Scientist: The target is an HPt domain-containing protein: MTDKPHLDEEALAELQDVMEDEFEVLIQTYLADSRTRLDSLRQNLEAGDADAFAKTAHSFKGSCINIGAPCLGALCMEAEQAGKAGNLDEAEPIVEAIEVEFSEVTTRLKSFGEST

The starting nanobody, numbered sequentially rather than by an antibody scheme, is: EVQLVESGGGLVQPGGSLRLSCTTSTSILMLIAVGWYRQAPGKQRELVASISLSGKLEYADSMKGRFTISRDNARNTVFLEMNNLTTEDTAVYYCNAIQGGVRMGKNDYWGQGTQVTVSS

The predicted pose of the binder on its target:
């Protein structure tokens, strides 16, 4: 597992300045979209659809990079590589790790947006 | 890089209607704004309509009441419904997207354009 942080908070603060009034909407949209992509990874794994799994993981990775979640992004990259290799037999532990990290990212993003 | 593909342009008679579509290669949920600009021959490109991530709408004054912008987030698509068209609406219509993200600021992206011709 990488030493990547859960959130790149310095970069996220800069994004907040850029986004102004839209920042909170971006966070809520990212969280909802990520839940959908995680559900899709599960469905693709159940269906044995390695191509869809890789494409979903690739897309999820991109949004993690954009929001400043490098640890989750790295896990999504691992999932993408498993799908590209057609090796879904070992994808279950990767998806479980993504679920755990997404929960951590969710908590941290909500706390970041509630700065007092 | 964000890729934008426009469709729905064509030839229409005055008073007619068209619906333009713009599909993005990146999730529309990660775009600050998506909108439509147009450029008639010999004129500068001008805003037609835009929709922000939160759903805030902007229309050029001359388009008010005739044009409607909307989006389908699940399909990464933004629409422009154009009604009661006149020959003054003849132009190339361009989709525009503004992407923001960590360590990138704001970047504008443009489609290739779709021709709208209003003629008898």
């Amino acid at each position: 597992m990488t030493d990547k942080p859960h959130l790149d908070e310095e970069a996220l603060a800069e994004l907040q300045d850029v986004m102004e009034d839209e920042f909170e909407v971006l966070i809520q949209t990212y969280l909802a979209d990520s839940r959908t992509r995680l559900d899709s990874l599960r469905q693709n794994l159940e269906a044995g659809d390695a191509d869809a799994f890789a494409k979903t993981a690739h897309s999820f990775k991109g949004s993690c990079i954009n929001i400043g979640a490098p640890c989750l992004g790295a896990l999504c990259m691992e999932a993408e590589q498993a799908g590209k290799a057609g090796n879904l037999d070992e994808a279950e532990p990767i998806v479980e790790a993504i679920e755990v990290e997404f929960s951590e990212v969710t908590t941290r993003l909500k706390s970041f947006g509630e700065s007092t | 890089e964000v890729q934008l593909v426009e469709s729905g342009g064509g030839l229409v008679q005055p008073g007619g209607s068209l619906r333009l579509s713009c599909t993005t290669s990146t999730s529309i949920l990660m775009l600050i704004a998506v909108g439509w600009y147009r450029q008639a021959p010999g004129k500068q490109r001008e805003l037609v309509a835009s929709i922000s991530l939160s759903g805030k709408l902007e229309y050029a004054d001359s388009m008010k009441g005739r044009f409607t912008i909307s989006r389908d987030n699940a399909r990464n698509t933004v629409f422009l419904e154009m009604n009661n068209l006149t020959t003054e609406d003849t132009a190339v219509y361009y989709c525009n997207a503004i992407q923001g993200g960590v360590r990138m600021g704001k970047n504008d992206y443009w489609g290739q354009g779709t021709q709208v011709t209003v003629s008898s």

Colleague: Every structure and every effect on binding here comes from computation, not from measurement.

Scientist: The first trial puts S27R+L29S+S52F into the binder. What happens?

Colleague: Predicted affinity is about the same, so the starting design remains the template. In CDR1, S27 only grazes the target's D33, whereas R27 forms a salt bridge with it but also lies against the like-charged R37. S29 trades leucine's contact with target T29 for a hydrogen bond to D33. In CDR2, F52 rests against target E22, losing serine's hydrogen bond. Gains and losses may cancel.

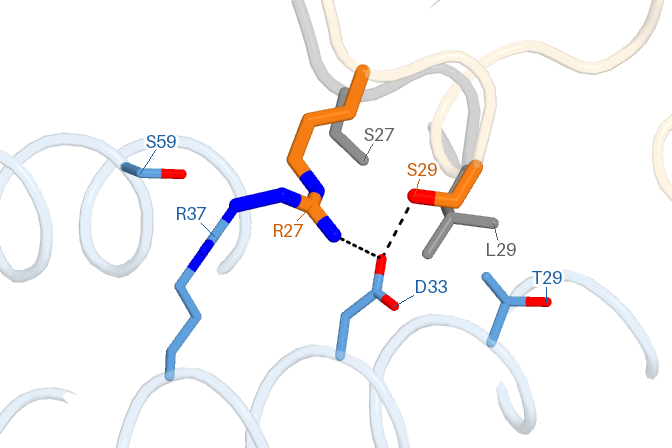
Binder substitutions L29S and S27R are shown near target T29, D33 and R37, with old side chains gray, new ones orange and target residues blue. The close-ups each come from a single predicted structure, whose polar contacts are dashed; the text counts only contacts that most of the models share.

Scientist: What about S27A+L29R+S54N?

Colleague: The computed binding hardly moves, and the template stays. A27 has no steady contact, and R29 only skims target T29 and D33. In CDR2, N54 lies against target V25 in place of S54's hydrogen bonds to E22. Those bonds appear dispensable, at least in this combination.

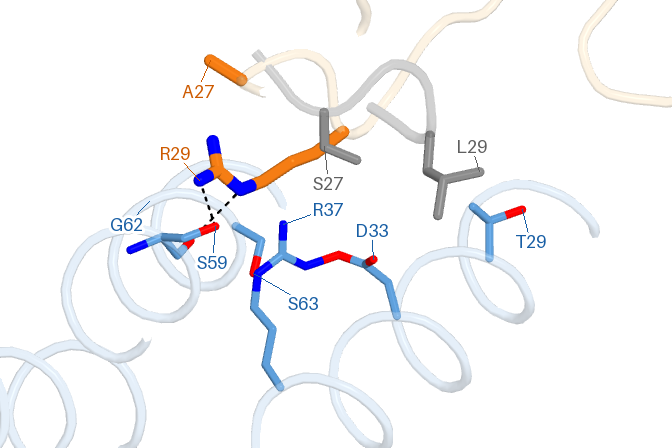
L29R and S27A are shown with target T29, D33 and R37.

Scientist: How does L53V+R103H+G105I fare?

Colleague: Predicted affinity is lower, and the variant cannot be placed reliably on the target. In the template, L53 of CDR2 covers target V25 and L26, while R103 of CDR3 pairs with D8 and touches A11. Valine has less reach and histidine is mostly uncharged, so either could cost contact. G105 has no steady partner, but isoleucine could restrict the loop.

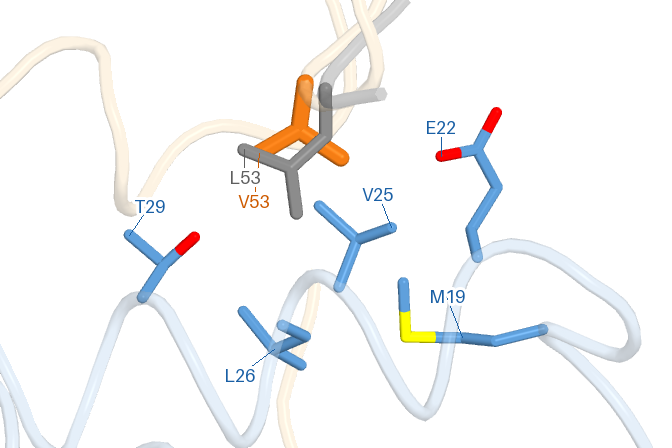
L53V is shown with target E22, V25 and L26.

Scientist: And S54I+R103K+M104N?

Colleague: That is computed to be unfavorable, with no dependable binding geometry. Isoleucine cannot reproduce S54's side-chain hydrogen bond to target E22, and lysine keeps R103's charge but may meet D8 less well. M104 in CDR3 only brushes target N66. The old contacts don't single out a cause.

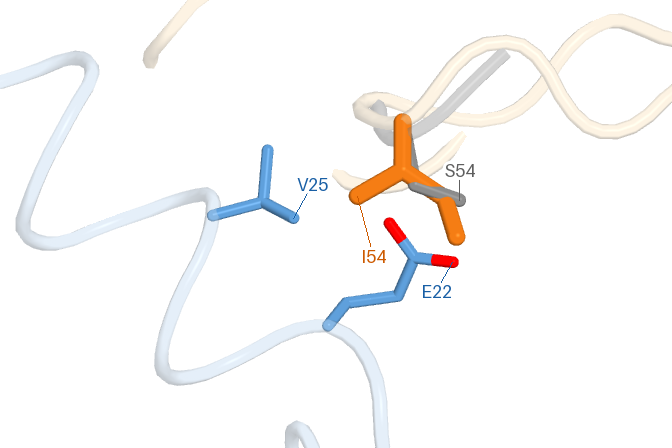
S54I is shown near target E22 and V25, with the variant laid onto the earlier design's pose.

Scientist: What does S52V+V102S+R103A do?

Colleague: It gives lower predicted affinity and an uncertain placement. The template's V102, in CDR3, nestles among target A11, L12, L15, N66, I67 and G68, with a backbone-to-backbone hydrogen bond to N66. Serine is probably too small and polar for that largely nonpolar pocket. However, V52 and A103 also remove the groups that bind E22 and D8, so the cost may be shared.

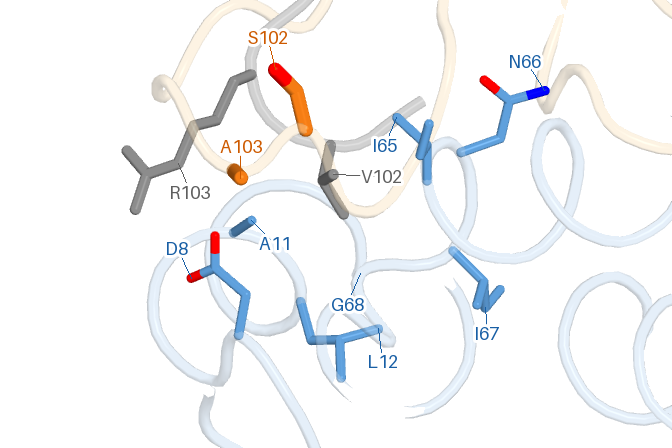
V102S and R103A are shown with target D8, A11, L12 and N66.

Scientist: Next is S52R+L53I+G101S.

Colleague: Predicted affinity is much higher, and this becomes the template. R52 replaces serine's hydrogen bond to target E22 with a salt bridge, while I53 keeps the contact with V25 and L26. In CDR3, S101 settles against N66, which glycine hardly reaches. Meanwhile, binder L29 loses its packing against T29, and S54 its hydrogen bonds to E22. The charge pair is a plausible source of the gain, though this trial doesn't isolate it.

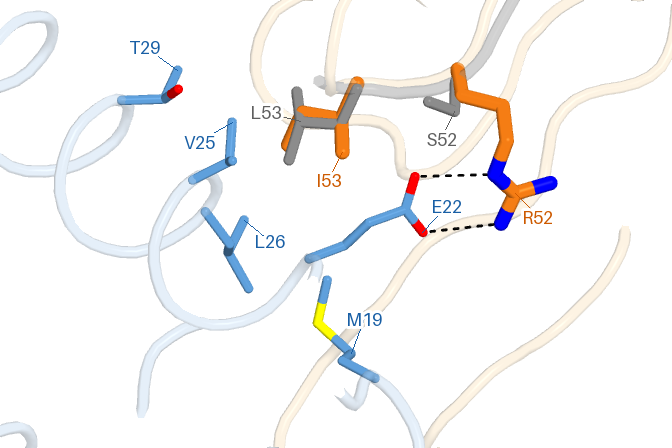
L53I and S52R are shown with target E22, V25 and L26.

Scientist: On that template, what comes of S101H+R103P+G105Y?

Colleague: The combination is computed to be strongly unfavorable, and no reliable complex emerges. S101 sits against target N66, where histidine may be awkward. R103 now lacks a steady contact and G105 only grazes L15, so little direct interaction is at stake there. Adding proline and removing glycine could instead distort the loop that presents V102.

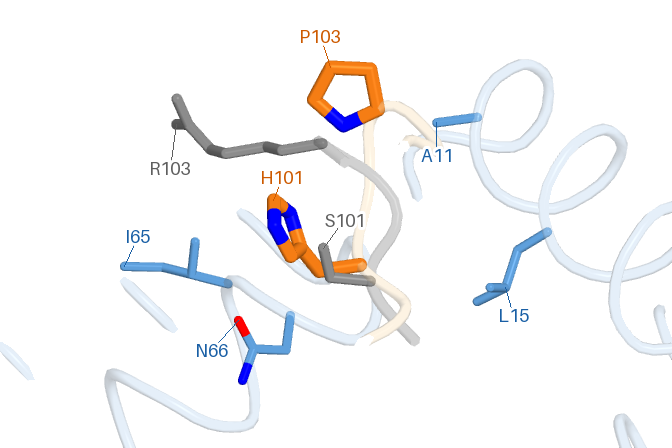
S101H and R103P are shown with target A11, L15 and N66.

Scientist: What about I32Y+I53Y?

Colleague: Predicted affinity is far lower, with the binder's position left unresolved. I32 in CDR1 touches target M19, and I53 lies on the helical residues V25 and L26. Both are compact aliphatic side chains meeting nonpolar surface, and a long ring with a polar tip may not fit at one or both sites.

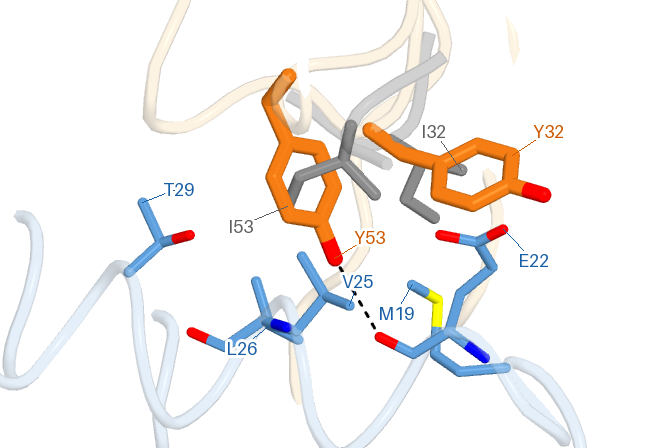
I53Y and I32Y are shown with target M19, V25 and L26.

Scientist: And I32V+K106L?

Colleague: This pair is computed to be favorable and joins the template. V32 still touches target M19, and L106 in CDR3 meets V18, as the lysine does. The partners are unchanged, but leucine offers a nonpolar surface without bringing a charge along. That may explain the gain, although the smaller residue at 32 could contribute.

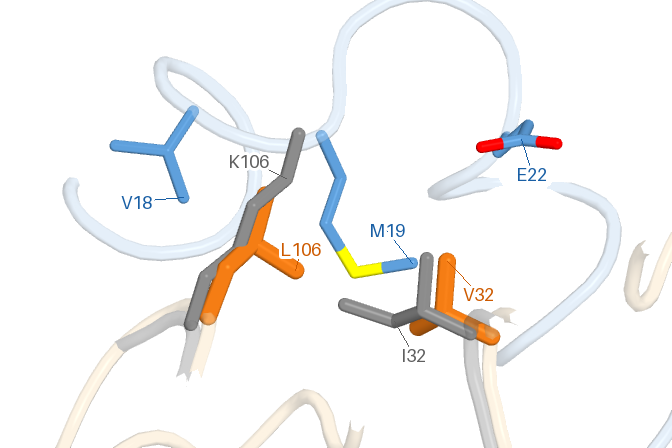
K106L and I32V are shown with target V18 and M19.

Scientist: How does L29I+S101K+G105D compare?

Colleague: Predicted affinity is essentially unchanged, so none is kept. I29 sits against target T29, which leucine now only skims, and K101 retains the contact with N66. D105 reaches V18, which glycine merely grazes, but puts a negative charge near E14. Elsewhere, R52 packs more closely with E22, and R103 regains D8 and A11. Repulsion from E14 may offset these additions.

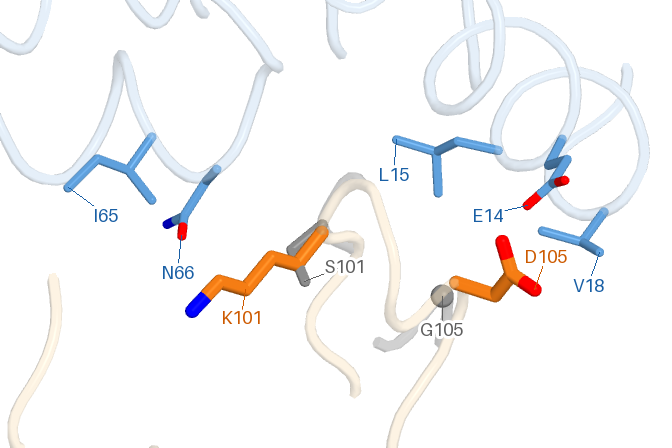
S101K and G105D are shown with target E14, V18 and N66.

Scientist: What is the effect of L29W+R52Y?

Colleague: A large drop in predicted affinity. W29 lies across target T29 and D33, which leucine hardly contacts, while binder M30 loses its contact with T29. Y52 touches E22 but cannot form arginine's salt bridge, and S54 resumes hydrogen bonding to E22. The lost charge pair, the displaced methionine or both seem to outweigh the new contacts.

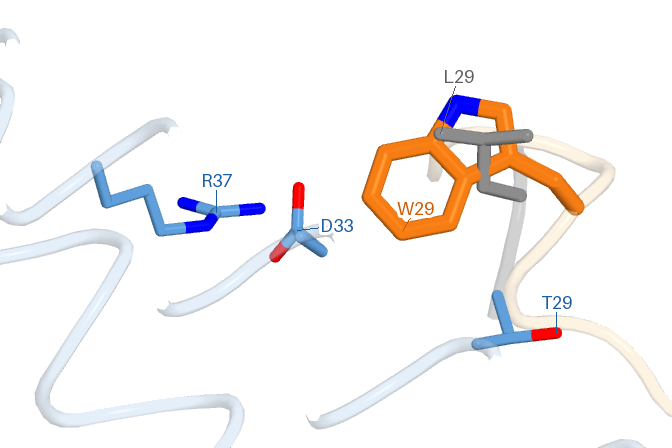
L29W is shown with target T29, D33 and R37.

Scientist: And I53Y+V102M?

Colleague: That is computed to be very unfavorable, leaving no trustworthy arrangement. I53 fits against target E22, V25 and L26, and V102 occupies the pocket between A11, L12 and N66 through G68. Methionine is nonpolar too, but longer and unbranched, so shape may matter. Both variants carrying Y53 fare badly, though each has another substitution that could be responsible.

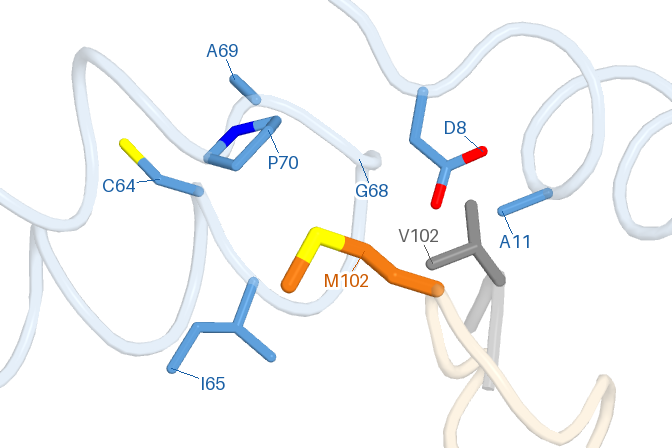
V102M is shown with target A11, I65 and G68.

Scientist: What happens with M30E+S54R?

Colleague: Predicted affinity is much lower, and the docking is uncertain. The template's M30, in CDR1, rests on target L26, T29 and Y30. Glutamate would bring a charge onto this fairly nonpolar patch, not far from the acidic D33. S54 only brushes E22 and V25, but arginine there might crowd the binder's own R52.

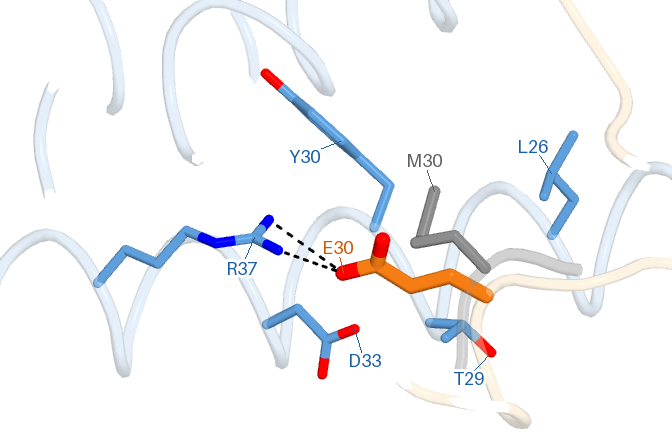
M30E is shown with target L26, T29, Y30 and D33.

Scientist: How about M30N+S101Y?

Colleague: It is computed to be strongly unfavorable, again without a settled binding mode. Asparagine is shorter and more polar than methionine and probably covers target L26, T29 and Y30 poorly. Tyrosine replaces the serine against N66. Since a variant with the long K101 holds its own, any difficulty at 101 is more likely a rigid ring than length alone.

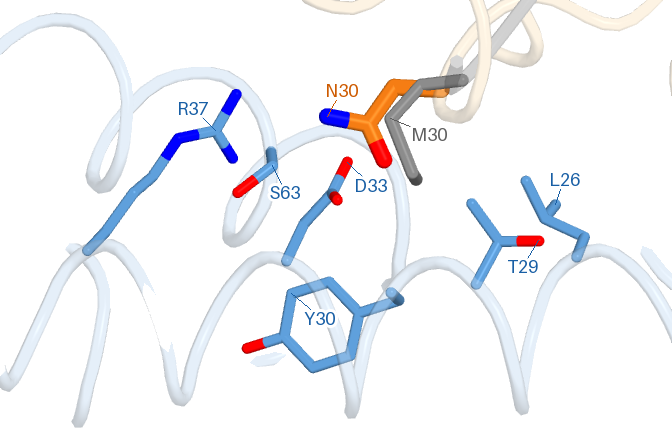
M30N is shown with target L26, T29 and Y30.

Scientist: What does Q99Y+V102H give?

Colleague: Far lower predicted affinity. In CDR3, Y99 lies against target N66 and hydrogen bonds to it, where glutamine makes only glancing contact. But H102 has no steady contact, giving up valine's pocket and its backbone bond to N66, and S101 leaves N66 too. Histidine apparently cannot settle in the pocket, or Y99 shifts the loop away.

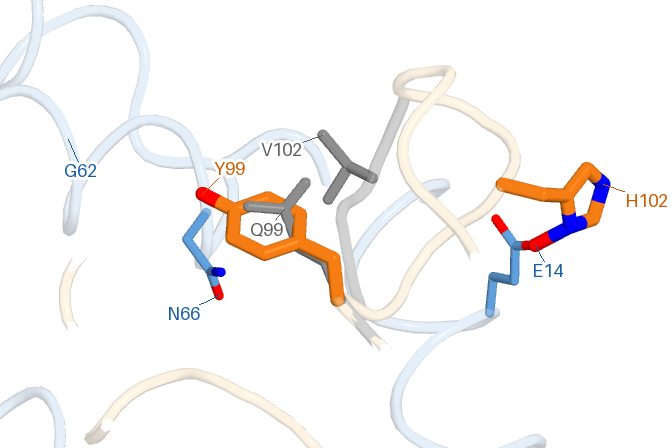
V102H and Q99Y are shown with target E14, G62 and N66, with the old binder laid onto the new pose.

Scientist: And R52S+S101A?

Colleague: The pair is computed to be unfavorable. A101 keeps the contact with target N66, whereas S52 scarcely reaches E22 and the salt bridge is gone. S54 picks up V25 and R103 recovers D8 and A11, without making up the difference. This points toward R52 as the more important loss, though serine's hydroxyl at 101 may also count.

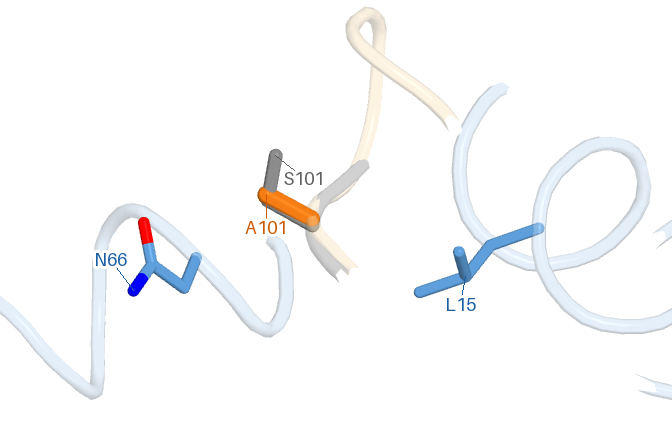
S101A is shown with target L15 and N66.

Scientist: What about R52K+V102S?

Colleague: Predicted affinity is sharply lower. K52 touches target E22 but forms no salt bridge despite its charge, and S54 hydrogen bonds to E22 instead. S102 keeps the A11 contact and the backbone bond to N66, and adds hydrogen bonds to the backbone of I65, N66 and G68. It loses valine's packing with L12, I67 and their neighbors. The polar bonds evidently don't repay the combined losses.

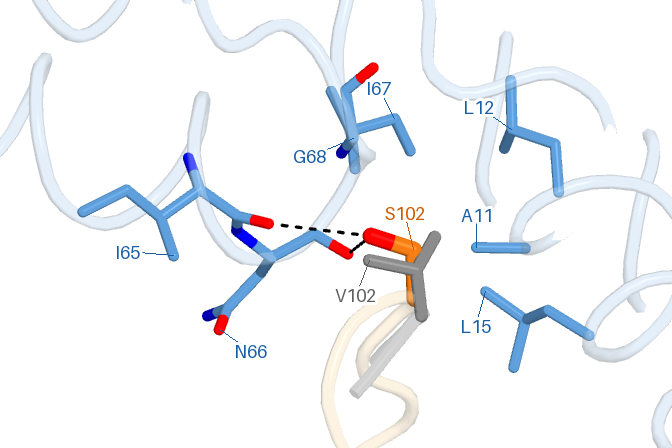
V102S is shown with target A11, L12 and I65 through G68.

Scientist: How does G100A+N107T do?

Colleague: Predicted affinity is higher, and both CDR3 substitutions enter the template. G100 only grazes target L15 and L26, while alanine's methyl group rests against L15 and M19, plausibly filling a small nonpolar gap. Neither asparagine nor threonine at 107 has a steady target contact, so A100 is the likelier contributor, though an indirect effect of T107 is possible.

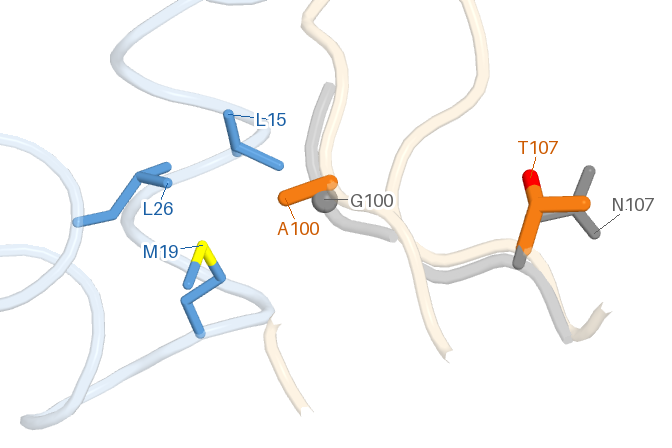
G100A and N107T are shown with target L15, M19 and L26.

Scientist: Which design is best overall?

Colleague: The one carrying I32V+S52R+L53I+G100A+G101S+K106L+N107T. Its predicted affinity is far higher than the starting design's, and its interface is modelled with confidence.

Its sequence is: EVQLVESGGGLVQPGGSLRLSCTTSTSILMLVAVGWYRQAPGKQRELVASIRISGKLEYADSMKGRFTISRDNARNTVFLEMNNLTTEDTAVYYCNAIQASVRMGLTDYWGQGTQVTVSS

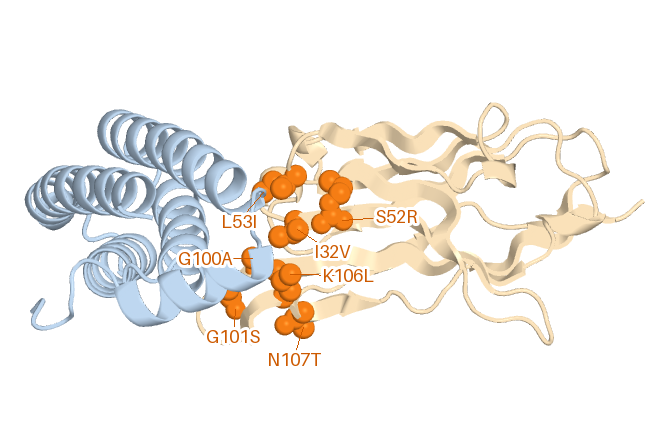
The whole final complex is shown with the target pale blue, the binder pale orange and the side chains that differ from the start as orange spheres.

Scientist: So what does this target want from a binder?

Colleague: The predictions favor close-fitting nonpolar side chains on a mostly helical surface, together with a well-placed charge pair. In the binder's CDR3, valine at 102 fills the pocket at target A11, L12, I67 and G68 while its backbone bonds to N66. Alanine at 100 meets L15 and M19, serine at 101 rests against N66, and leucine at 106 covers V18 and M19. In CDR2, arginine at 52 pairs with E22, and isoleucine at 53 lies over V25 and L26. In CDR1, methionine at 30 contacts T29 and Y30.

The predictions disfavor variants with polar or longer residues at 102, polar or acidic ones at 30, or aromatic rings at 32, 53 or 101. Once R52 is in place, every variant replacing it has lower predicted affinity, even with lysine. Extra contacts from binder positions 27 and 29, or R103's bridge to D8, bring no net gain in the combinations tried. Because the substitutions all come in groups, these preferences are inferences about each position.